Binder Variants Against a Bet v I/Major Latex Protein Domain: Predicted Effects of Substitutions

The target is a Bet v I/major latex protein domain-containing protein.

Target sequence: MGEESKAKWEGKFIVELAENSAEQVWPYIEDFCNIHKLIPLNICYKLEGMQGQPGLIRYCANTIKGDDADTETTIMNWAKEKLLSIDHVQRCLSYEIGENNMGFKSYVATMKVVAFNEDAEVGGCKIEWGFVSDPVEGWILQDLNSFIHSNLQVMAKNIEAACSEAT
Starting binder sequence: GREEMIEKIEELINEIAKIDPKKRHLKWFFPLLPYMDDEYLKEMVKVLEKMLEEVKKKKEEEEQ

The two are predicted to dock like this:
Amino acid sequence: MGEESKAKWEGKFIVELAENSAEQVWPYIEDFCNIHKLIPLNICYKLEGMQGQPGLIRYCANTIKGDDADTETTIMNWAKEKLLSIDHVQRCLSYEIGENNMGFKSYVATMKVVAFNEDAEVGGCKIEWGFVSDPVEGWILQDLNSFIHSNLQVMAKNIEAACSEAT
Amino acid sequence: GREEMIEKIEELINEIAKIDPKKRHLKWFFPLLPYMDDEYLKEMVKVLEKMLEEVKKKKEEEEQ
Repeated sequence: MGEESKAKWEGKFIVELAENSAEQVWPYIEDFCNIHKLIPLNICYKLEGMQGQPGLIRYCANTIKGDDADTETTIMNWAKEKLLSIDHVQRCLSYEIGENNMGFKSYVATMKVVAFNEDAEVGGCKIEWGFVSDPVEGWILQDLNSFIHSNLQVMAKNIEAACSEAT
Repeated sequence: GREEMIEKIEELINEIAKIDPKKRHLKWFFPLLPYMDDEYLKEMVKVLEKMLEEVKKKKEEEEQ
């Protein structure tokens, strides 16, 4: 009661990739430190750890234009994100946001690739992106929902394009 | 149209952030705006217009 500061925010978003199997899509999601190839992110690289292992940390950042005429033209928004778990059989991973300058304090997310049916290596799949977070200061829940949903839509389109080029 | 909505959202966020520096993190949406659907952009304009009015009110009260 008095020990909890605020209710947690939660969301889960799904996008379908009708022409790409879960087997085709999962490698893009699993490639943790290359998410900048999938979403509109300027900077992403490995800070620490080993690819495919819990404890892997990626540094993610965008540059944005500052308002102050006397400052540099960009302000960097950044986060360090740690892989908490990964399961290649279930095609599921989870990660948290650690140090950041965007106001995240207790954000954990799960990403999962799910085939449309149990014979899954043919046909489409969906990507699920869920999160649980403390409220982000200055935001409302819809802001975080829209942020995740929009990134998921872009991610799916970029994966579809990449899969088409591989064939 | 759509480009005009995106420009308006950017202007609103910039103006809000000038008045209340605690809102500067809203600029985090700028790289995402081209990818958002039209209905969400329309709703975002409404939310930001309300927010701008609120930050202006708080600034006027603080100047007393």

Nothing here was tested at the bench: the structures and every effect on binding are model predictions.

1. The first variant carries K27→I + W28→L, neighbors on the binder's second helix. Binding of this binder to the target, given K27→I + W28→L, is predicted to rise, and the variant becomes the reference. The starting design has no reliable modelled pose, so the earlier contacts of K27 and W28 are unknown. In the new model, I27 rests against the target's M76, while L28 sits among N77, M102, W139 and F147. Exchanging a charged side chain for an apolar one plausibly suits this largely hydrophobic surface, but the two substitutions are not separated.

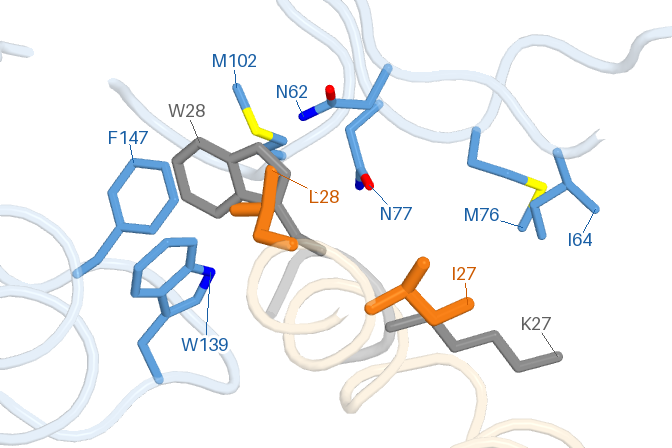
Close-up of K27→I and W28→L near target residues N62, I64, M76, N77, M102, W139 and F147, with the old side chains gray, the new ones orange and the target blue. Throughout, dashed lines are the polar contacts of just the one model drawn; the text follows the consensus of the predictions, so the two can differ.

2. The next variant combines L28→R + F29→Q on the same helix. Model output for L28→R + F29→Q: impaired binding to the target, so the reference stands. In the reference, L28 contacts N77, M102, W139 and F147, and F29 contacts D143, S146 and F147 of the target. With both replaced, the model gives no dependable placement. A likely reason is that a charged and a polar side chain are poor substitutes for two hydrophobic ones beside W139 and F147. Which of the two matters more cannot be told.

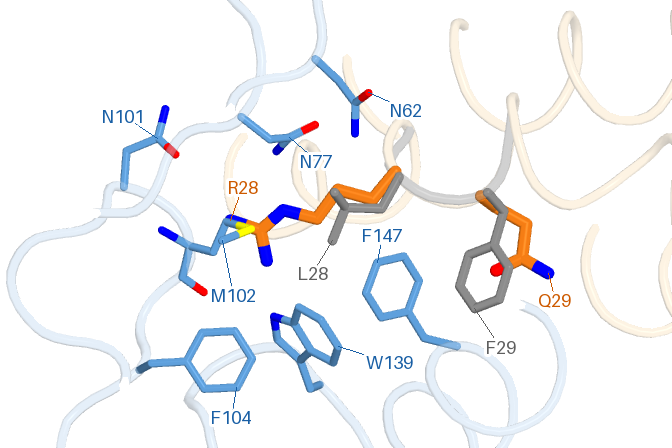
Close-up of L28→R and F29→Q, the variant laid onto the earlier design's pose, near target residues N62, N77, N101, M102, F104, W139 and F147.

3. Here H25→Y is the only substitution, near the start of helix 2. If H25→Y is made, the binder is expected to bind the target about equally well, and the reference is kept. H25 already touches the target's W139 and D143 and hydrogen-bonds to D143. Y25 keeps all of this and adds contact with G138. Both side chains are aromatic and able to hydrogen-bond, which probably explains why so little changes.

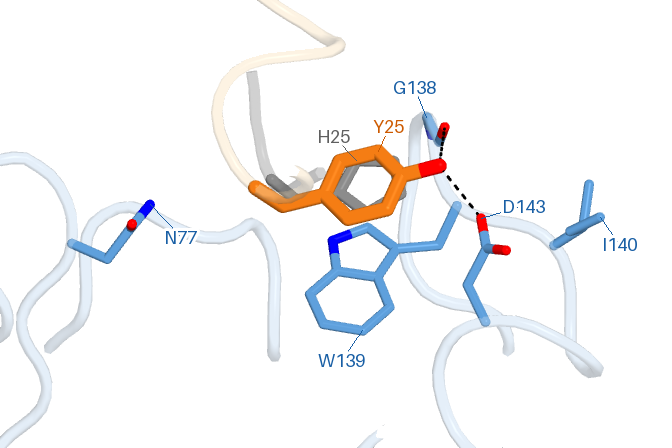
Close-up of H25→Y near target residues N77, G138, W139, I140 and D143.

4. This variant joins F29→H + Y35→F, two positions on helix 2. Set against the reference, F29→H + Y35→F is predicted to underperform it and is not carried forward. Before the change, F29 lies against D143, S146 and F147, and Y35 against V154, all on the target. Afterwards the pose is too uncertain to assign contacts. Histidine is more polar than phenylalanine and may fit less well beside F147; the part played by Y35→F, which removes only a hydroxyl, stays open.

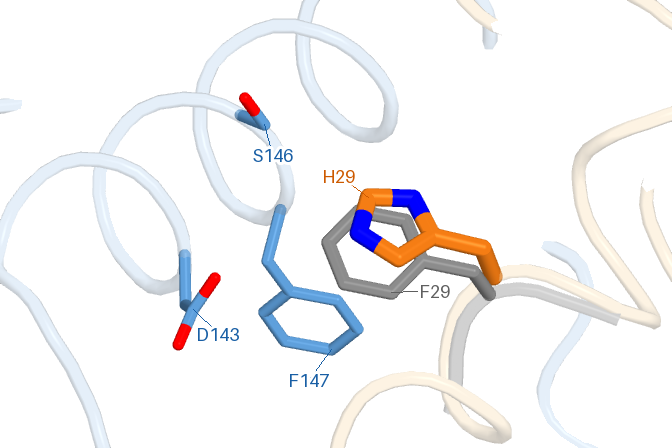
Close-up of F29→H near target residues D143, S146 and F147.

5. The substitutions are L26→N + I27→S, again side by side on helix 2. Swapped into the reference, the L26→N + I27→S change is predicted to impair binding to the target, and the reference is unchanged. L26 makes only marginal contact with the target's D143, whereas I27 is nestled against M76. No trustworthy pose remains with N26 and S27. Losing the apolar partner of M76 is a plausible cause, although L26→N may contribute as well.

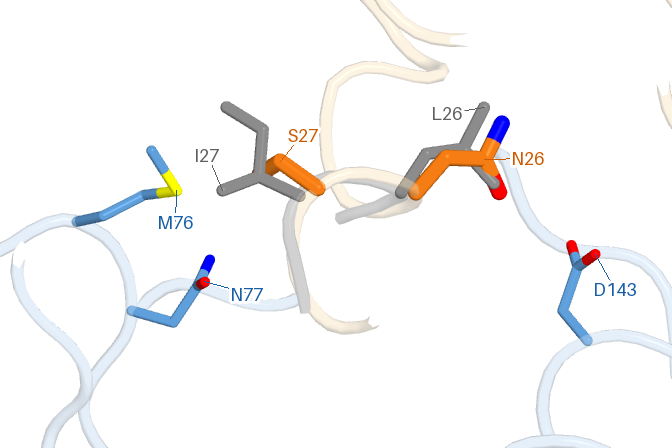
Close-up of L26→N and I27→S near target residues M76, N77 and D143.

6. This variant has L28→W alone, which restores the starting residue at position 28 while I27 stays. Binding of this binder to the target, given L28→W, is predicted to drop, so L28 is retained. L28 fits among the target's N77, M102, W139 and F147; for W28 the model finds no clear arrangement. Since tryptophan is also hydrophobic, its greater bulk is the likelier difficulty. This single substitution shows that leucine is preferred to tryptophan here in the predictions.

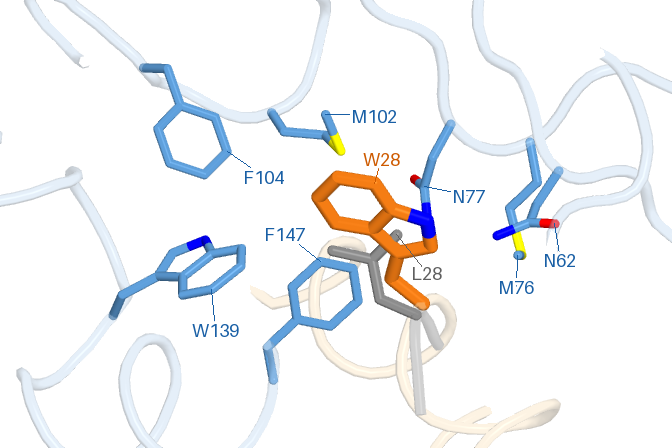
Close-up of L28→W near target residues N62, M76, N77, M102, F104, W139 and F147.

7. Y35→L is tested by itself, toward the end of helix 2. Model output for Y35→L: impaired binding to the target, leaving the reference as it was. Y35 contacts the target's V154, and that contact cannot be confirmed once leucine takes its place. Leucine is apolar but lacks the aromatic ring and the hydroxyl, so the loss of either may matter. The single contact with V154 does not say which.

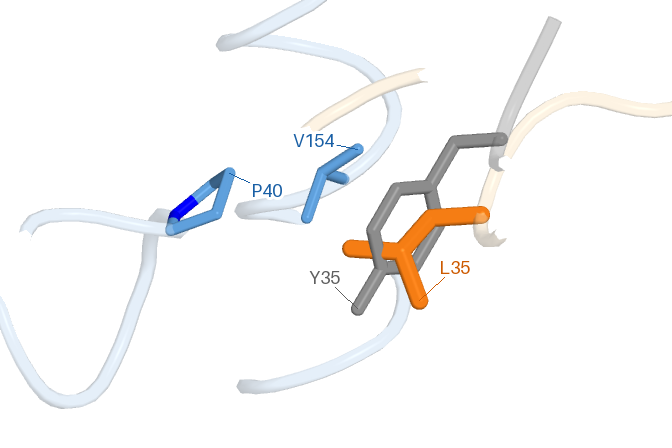
Close-up of Y35→L near target residues P40 and V154.

8. This variant pairs K22→V, in the loop before helix 2, with L32→M on that helix. If K22→V + L32→M is made, the binder is expected to bind the target far worse, and neither substitution is kept. K22 forms a salt bridge with the target's E137, and L32 packs among P40, F147, S150 and N151. The variant has no well-defined pose. Valine cannot carry the charge that pairs with E137, which may account for part of the loss; the share due to L32→M is unknown.

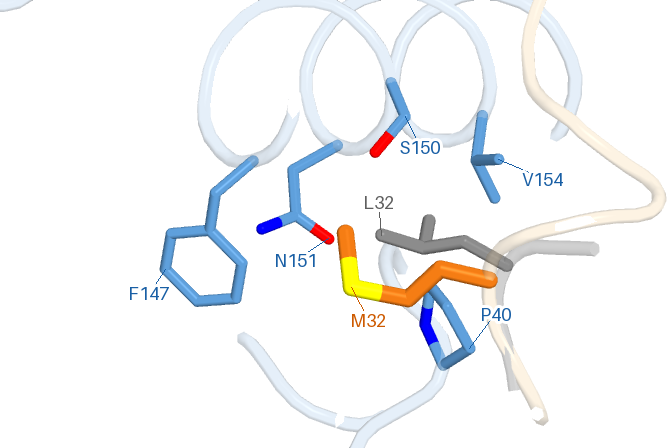
Close-up of L32→M near target residues P40, F147, S150, N151 and V154.

9. H25→Y returns, now with P31→D further along helix 2. Set against the reference, H25→Y + P31→D is predicted to underperform it, and H25 and P31 both remain. In the reference, H25 touches W139 and D143, with a hydrogen bond to D143, and P31 touches the target's P40. The new model is too unsure to show what replaces them. Because H25→Y alone was roughly neutral in this same reference, suspicion falls on P31→D, which puts a charge where an apolar residue met P40.

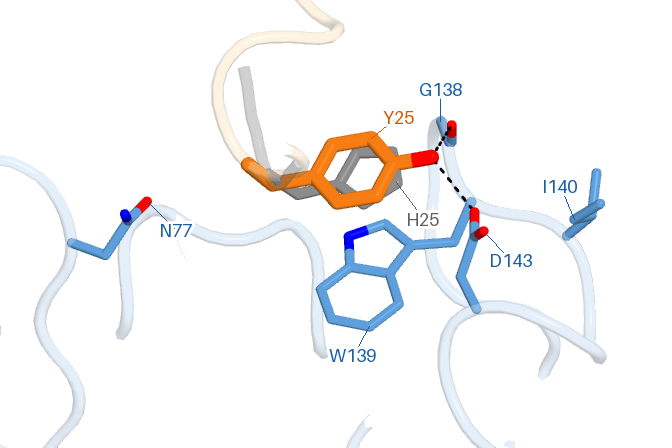
Close-up of H25→Y near target residues N77, G138, W139, I140 and D143.

10. The substitutions are L28→Y + L32→Q, one helical turn apart. Swapped into the reference, the L28→Y + L32→Q change is predicted to impair binding to the target severely, and the reference holds. L28 meets N77, M102, W139 and F147; L32 meets P40, F147, S150 and N151. Neither set of contacts can be traced in the variant. Both replacements are more polar than leucine, a reasonable explanation at a surface that includes F147, but the two effects are not resolved.

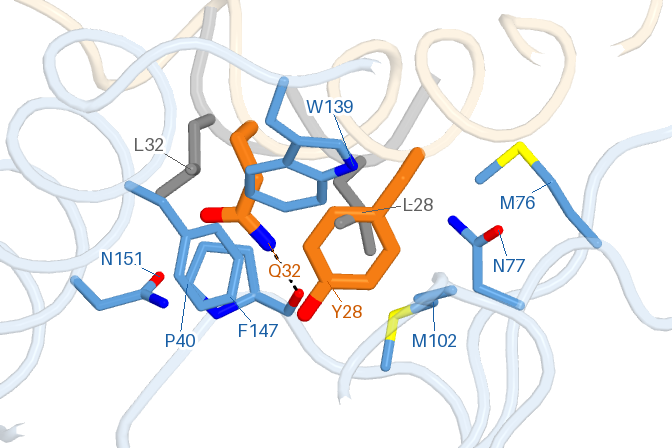
Close-up of L28→Y and L32→Q near target residues P40, M76, N77, M102, W139, F147 and N151.

11. E60→A lies on helix 3, near the binder's C-terminus. Binding of this binder to the target, given E60→A, is predicted to stay about level, and the reference does not change. Neither E60 nor A60 keeps a steady contact with the target. Removing a charge that has no partner across the interface would be expected to matter little.

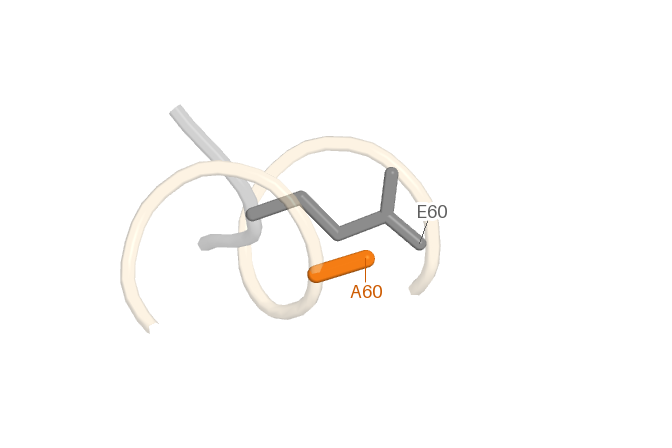
Close-up of E60→A, with no target residue close enough to be drawn.

12. This variant unites K22→R in the loop with F29→A on helix 2. Model output for K22→R + F29→A: impaired binding to the target, so K22 and F29 stay. K22 pairs with the target's E137, and F29 packs against D143, S146 and F147. The pose is no longer well determined. Arginine preserves the positive charge, whereas alanine removes most of a large aromatic side chain, so F29→A is the likelier cause, though the pairing leaves this unproven.

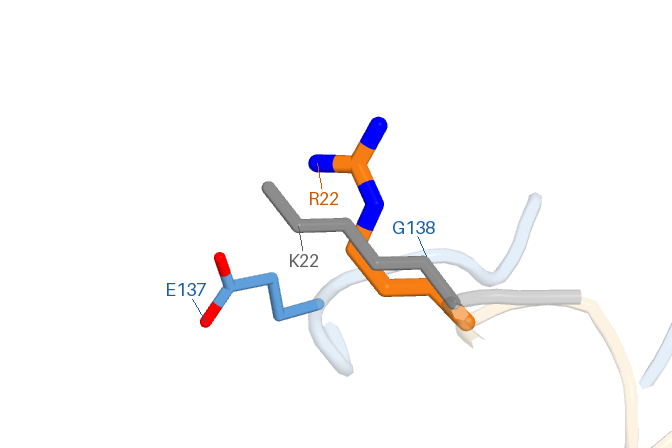
Close-up of K22→R near target residues E137 and G138.

13. L28→F on helix 2 is combined with M51→R on helix 3. If L28→F + M51→R is made, the binder is expected to bind the target far better, and this variant becomes the new reference. F28 keeps the contacts of L28 with N77, M102, W139 and F147 and adds M76. M51 had no steady contact; R51 touches I140 and forms a salt bridge with the target's D143. M36 also gains contact with S150, while K22 loses its salt bridge with E137. A larger apolar side chain and a new charge pair both plausibly help, in proportions that remain unknown.

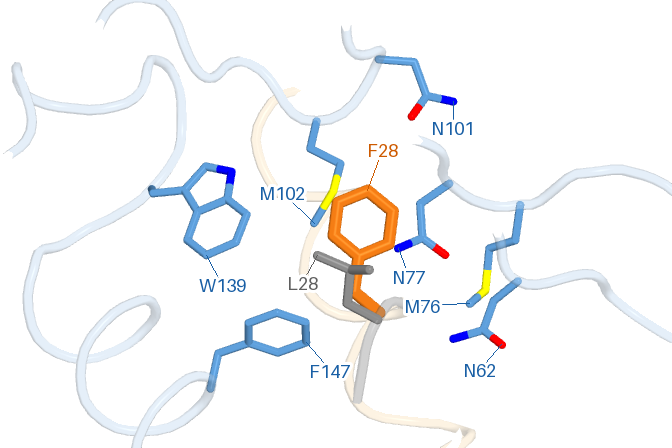
Close-up of L28→F near target residues N62, M76, N77, N101, M102, W139 and F147.

14. H25→Y is tried alone once more, now alongside F28 and R51. Set against the new reference, H25→Y is predicted to outperform it and is carried forward. Y25 retains W139 and D143, including the hydrogen bond to D143, and adds contact with G138 and a hydrogen bond to the backbone of I140. That extra hydrogen bond, absent from the earlier model of Y25, may explain why the same substitution now counts for more.

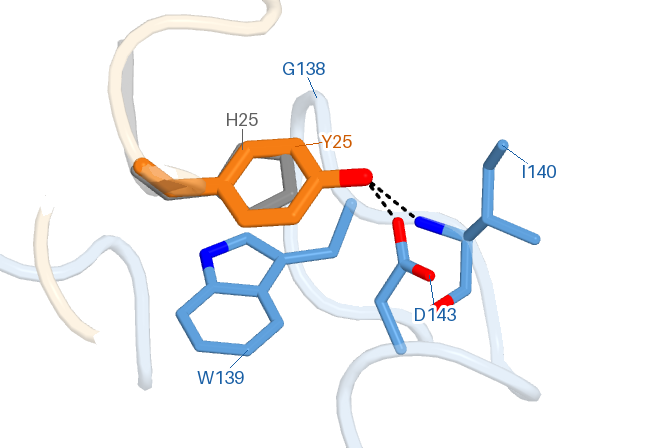
Close-up of H25→Y near target residues G138, W139, I140 and D143.

15. I27→W + P31→I changes two positions on helix 2. Swapped into the reference, the I27→W + P31→I change is predicted to impair binding to the target severely, so I27 and P31 remain. W27 keeps M76 and reaches I64; I31 contacts P40 and N62; K22 regains its salt bridge with E137. Against these gains, Y25 loses G138, F28 loses M76 and Y40 loses its hydrogen bond to S150. The bulk of tryptophan may disturb its neighbors, but the contacts do not fully explain so large a drop.

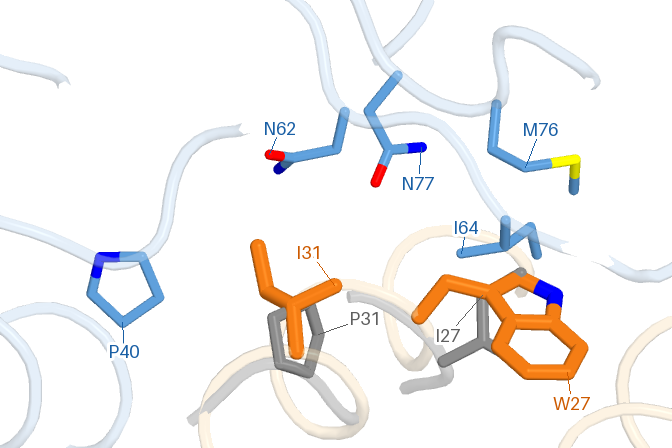
Close-up of I27→W and P31→I near target residues P40, N62, I64, M76 and N77.

16. F28→W + F29→W enlarges two adjacent aromatic residues. Binding of this binder to the target, given F28→W + F29→W, is predicted to drop, and the reference is retained. W28 keeps N77 and M102 but loses M76, W139 and F147. W29 keeps S146 and F147 but loses D143. The larger rings probably fit this surface less well, although the two substitutions are not separated.

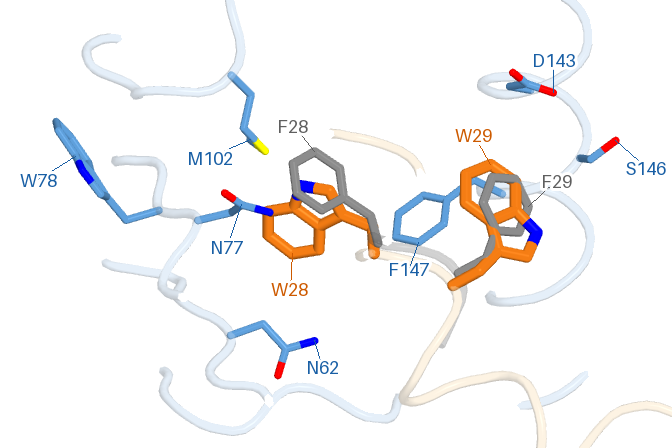
Close-up of F28→W and F29→W near target residues N62, N77, W78, M102, D143, S146 and F147.

The best design overall is therefore the one reached with H25→Y in the fourteenth variant. It differs from the start by H25→Y, K27→I, W28→F and M51→R, and is predicted to bind far better.

Final binder sequence: GREEMIEKIEELINEIAKIDPKKRYLIFFFPLLPYMDDEYLKEMVKVLEKRLEEVKKKKEEEEQ

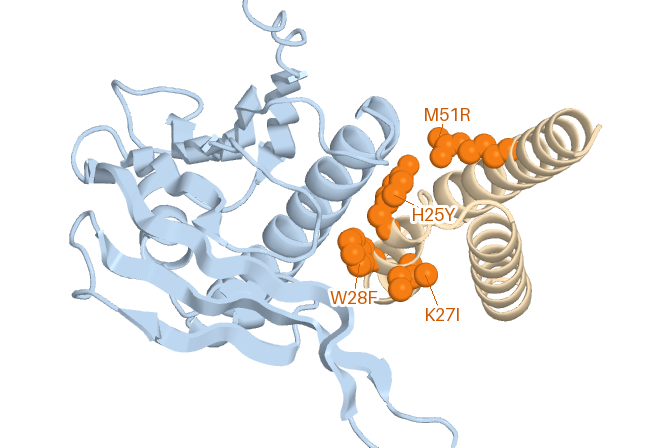
The whole final complex, with the target pale blue, the binder pale orange and the side chains that differ from the start shown as orange spheres.

What this target wants from a binder, as far as the predictions show, is an apolar helix face edged by a few polar contacts. Helix 2 carries most of the interface. Position 28 favors a mid-sized hydrophobic residue facing M76, N77, M102, W139 and F147: phenylalanine appears in the best design, leucine is workable, and tryptophan alone is worse than leucine. Phenylalanine at 29 and leucine at 32 are best kept, since every variant that replaced them fell, though always with a second substitution present. Isoleucine at 27 suits M76; serine and tryptophan there both came in losing pairs. Tyrosine at 35 is favored over leucine.

Around D143, the predictions favor a hydrogen-bonding aromatic at 25, with tyrosine ranging from neutral to helpful depending on its surroundings, and a positive charge at 51, whose separate contribution is untested. Position 60 appears free to vary. The main things to avoid are polar or charged replacements on the apolar face of helix 2 and oversized side chains at 28.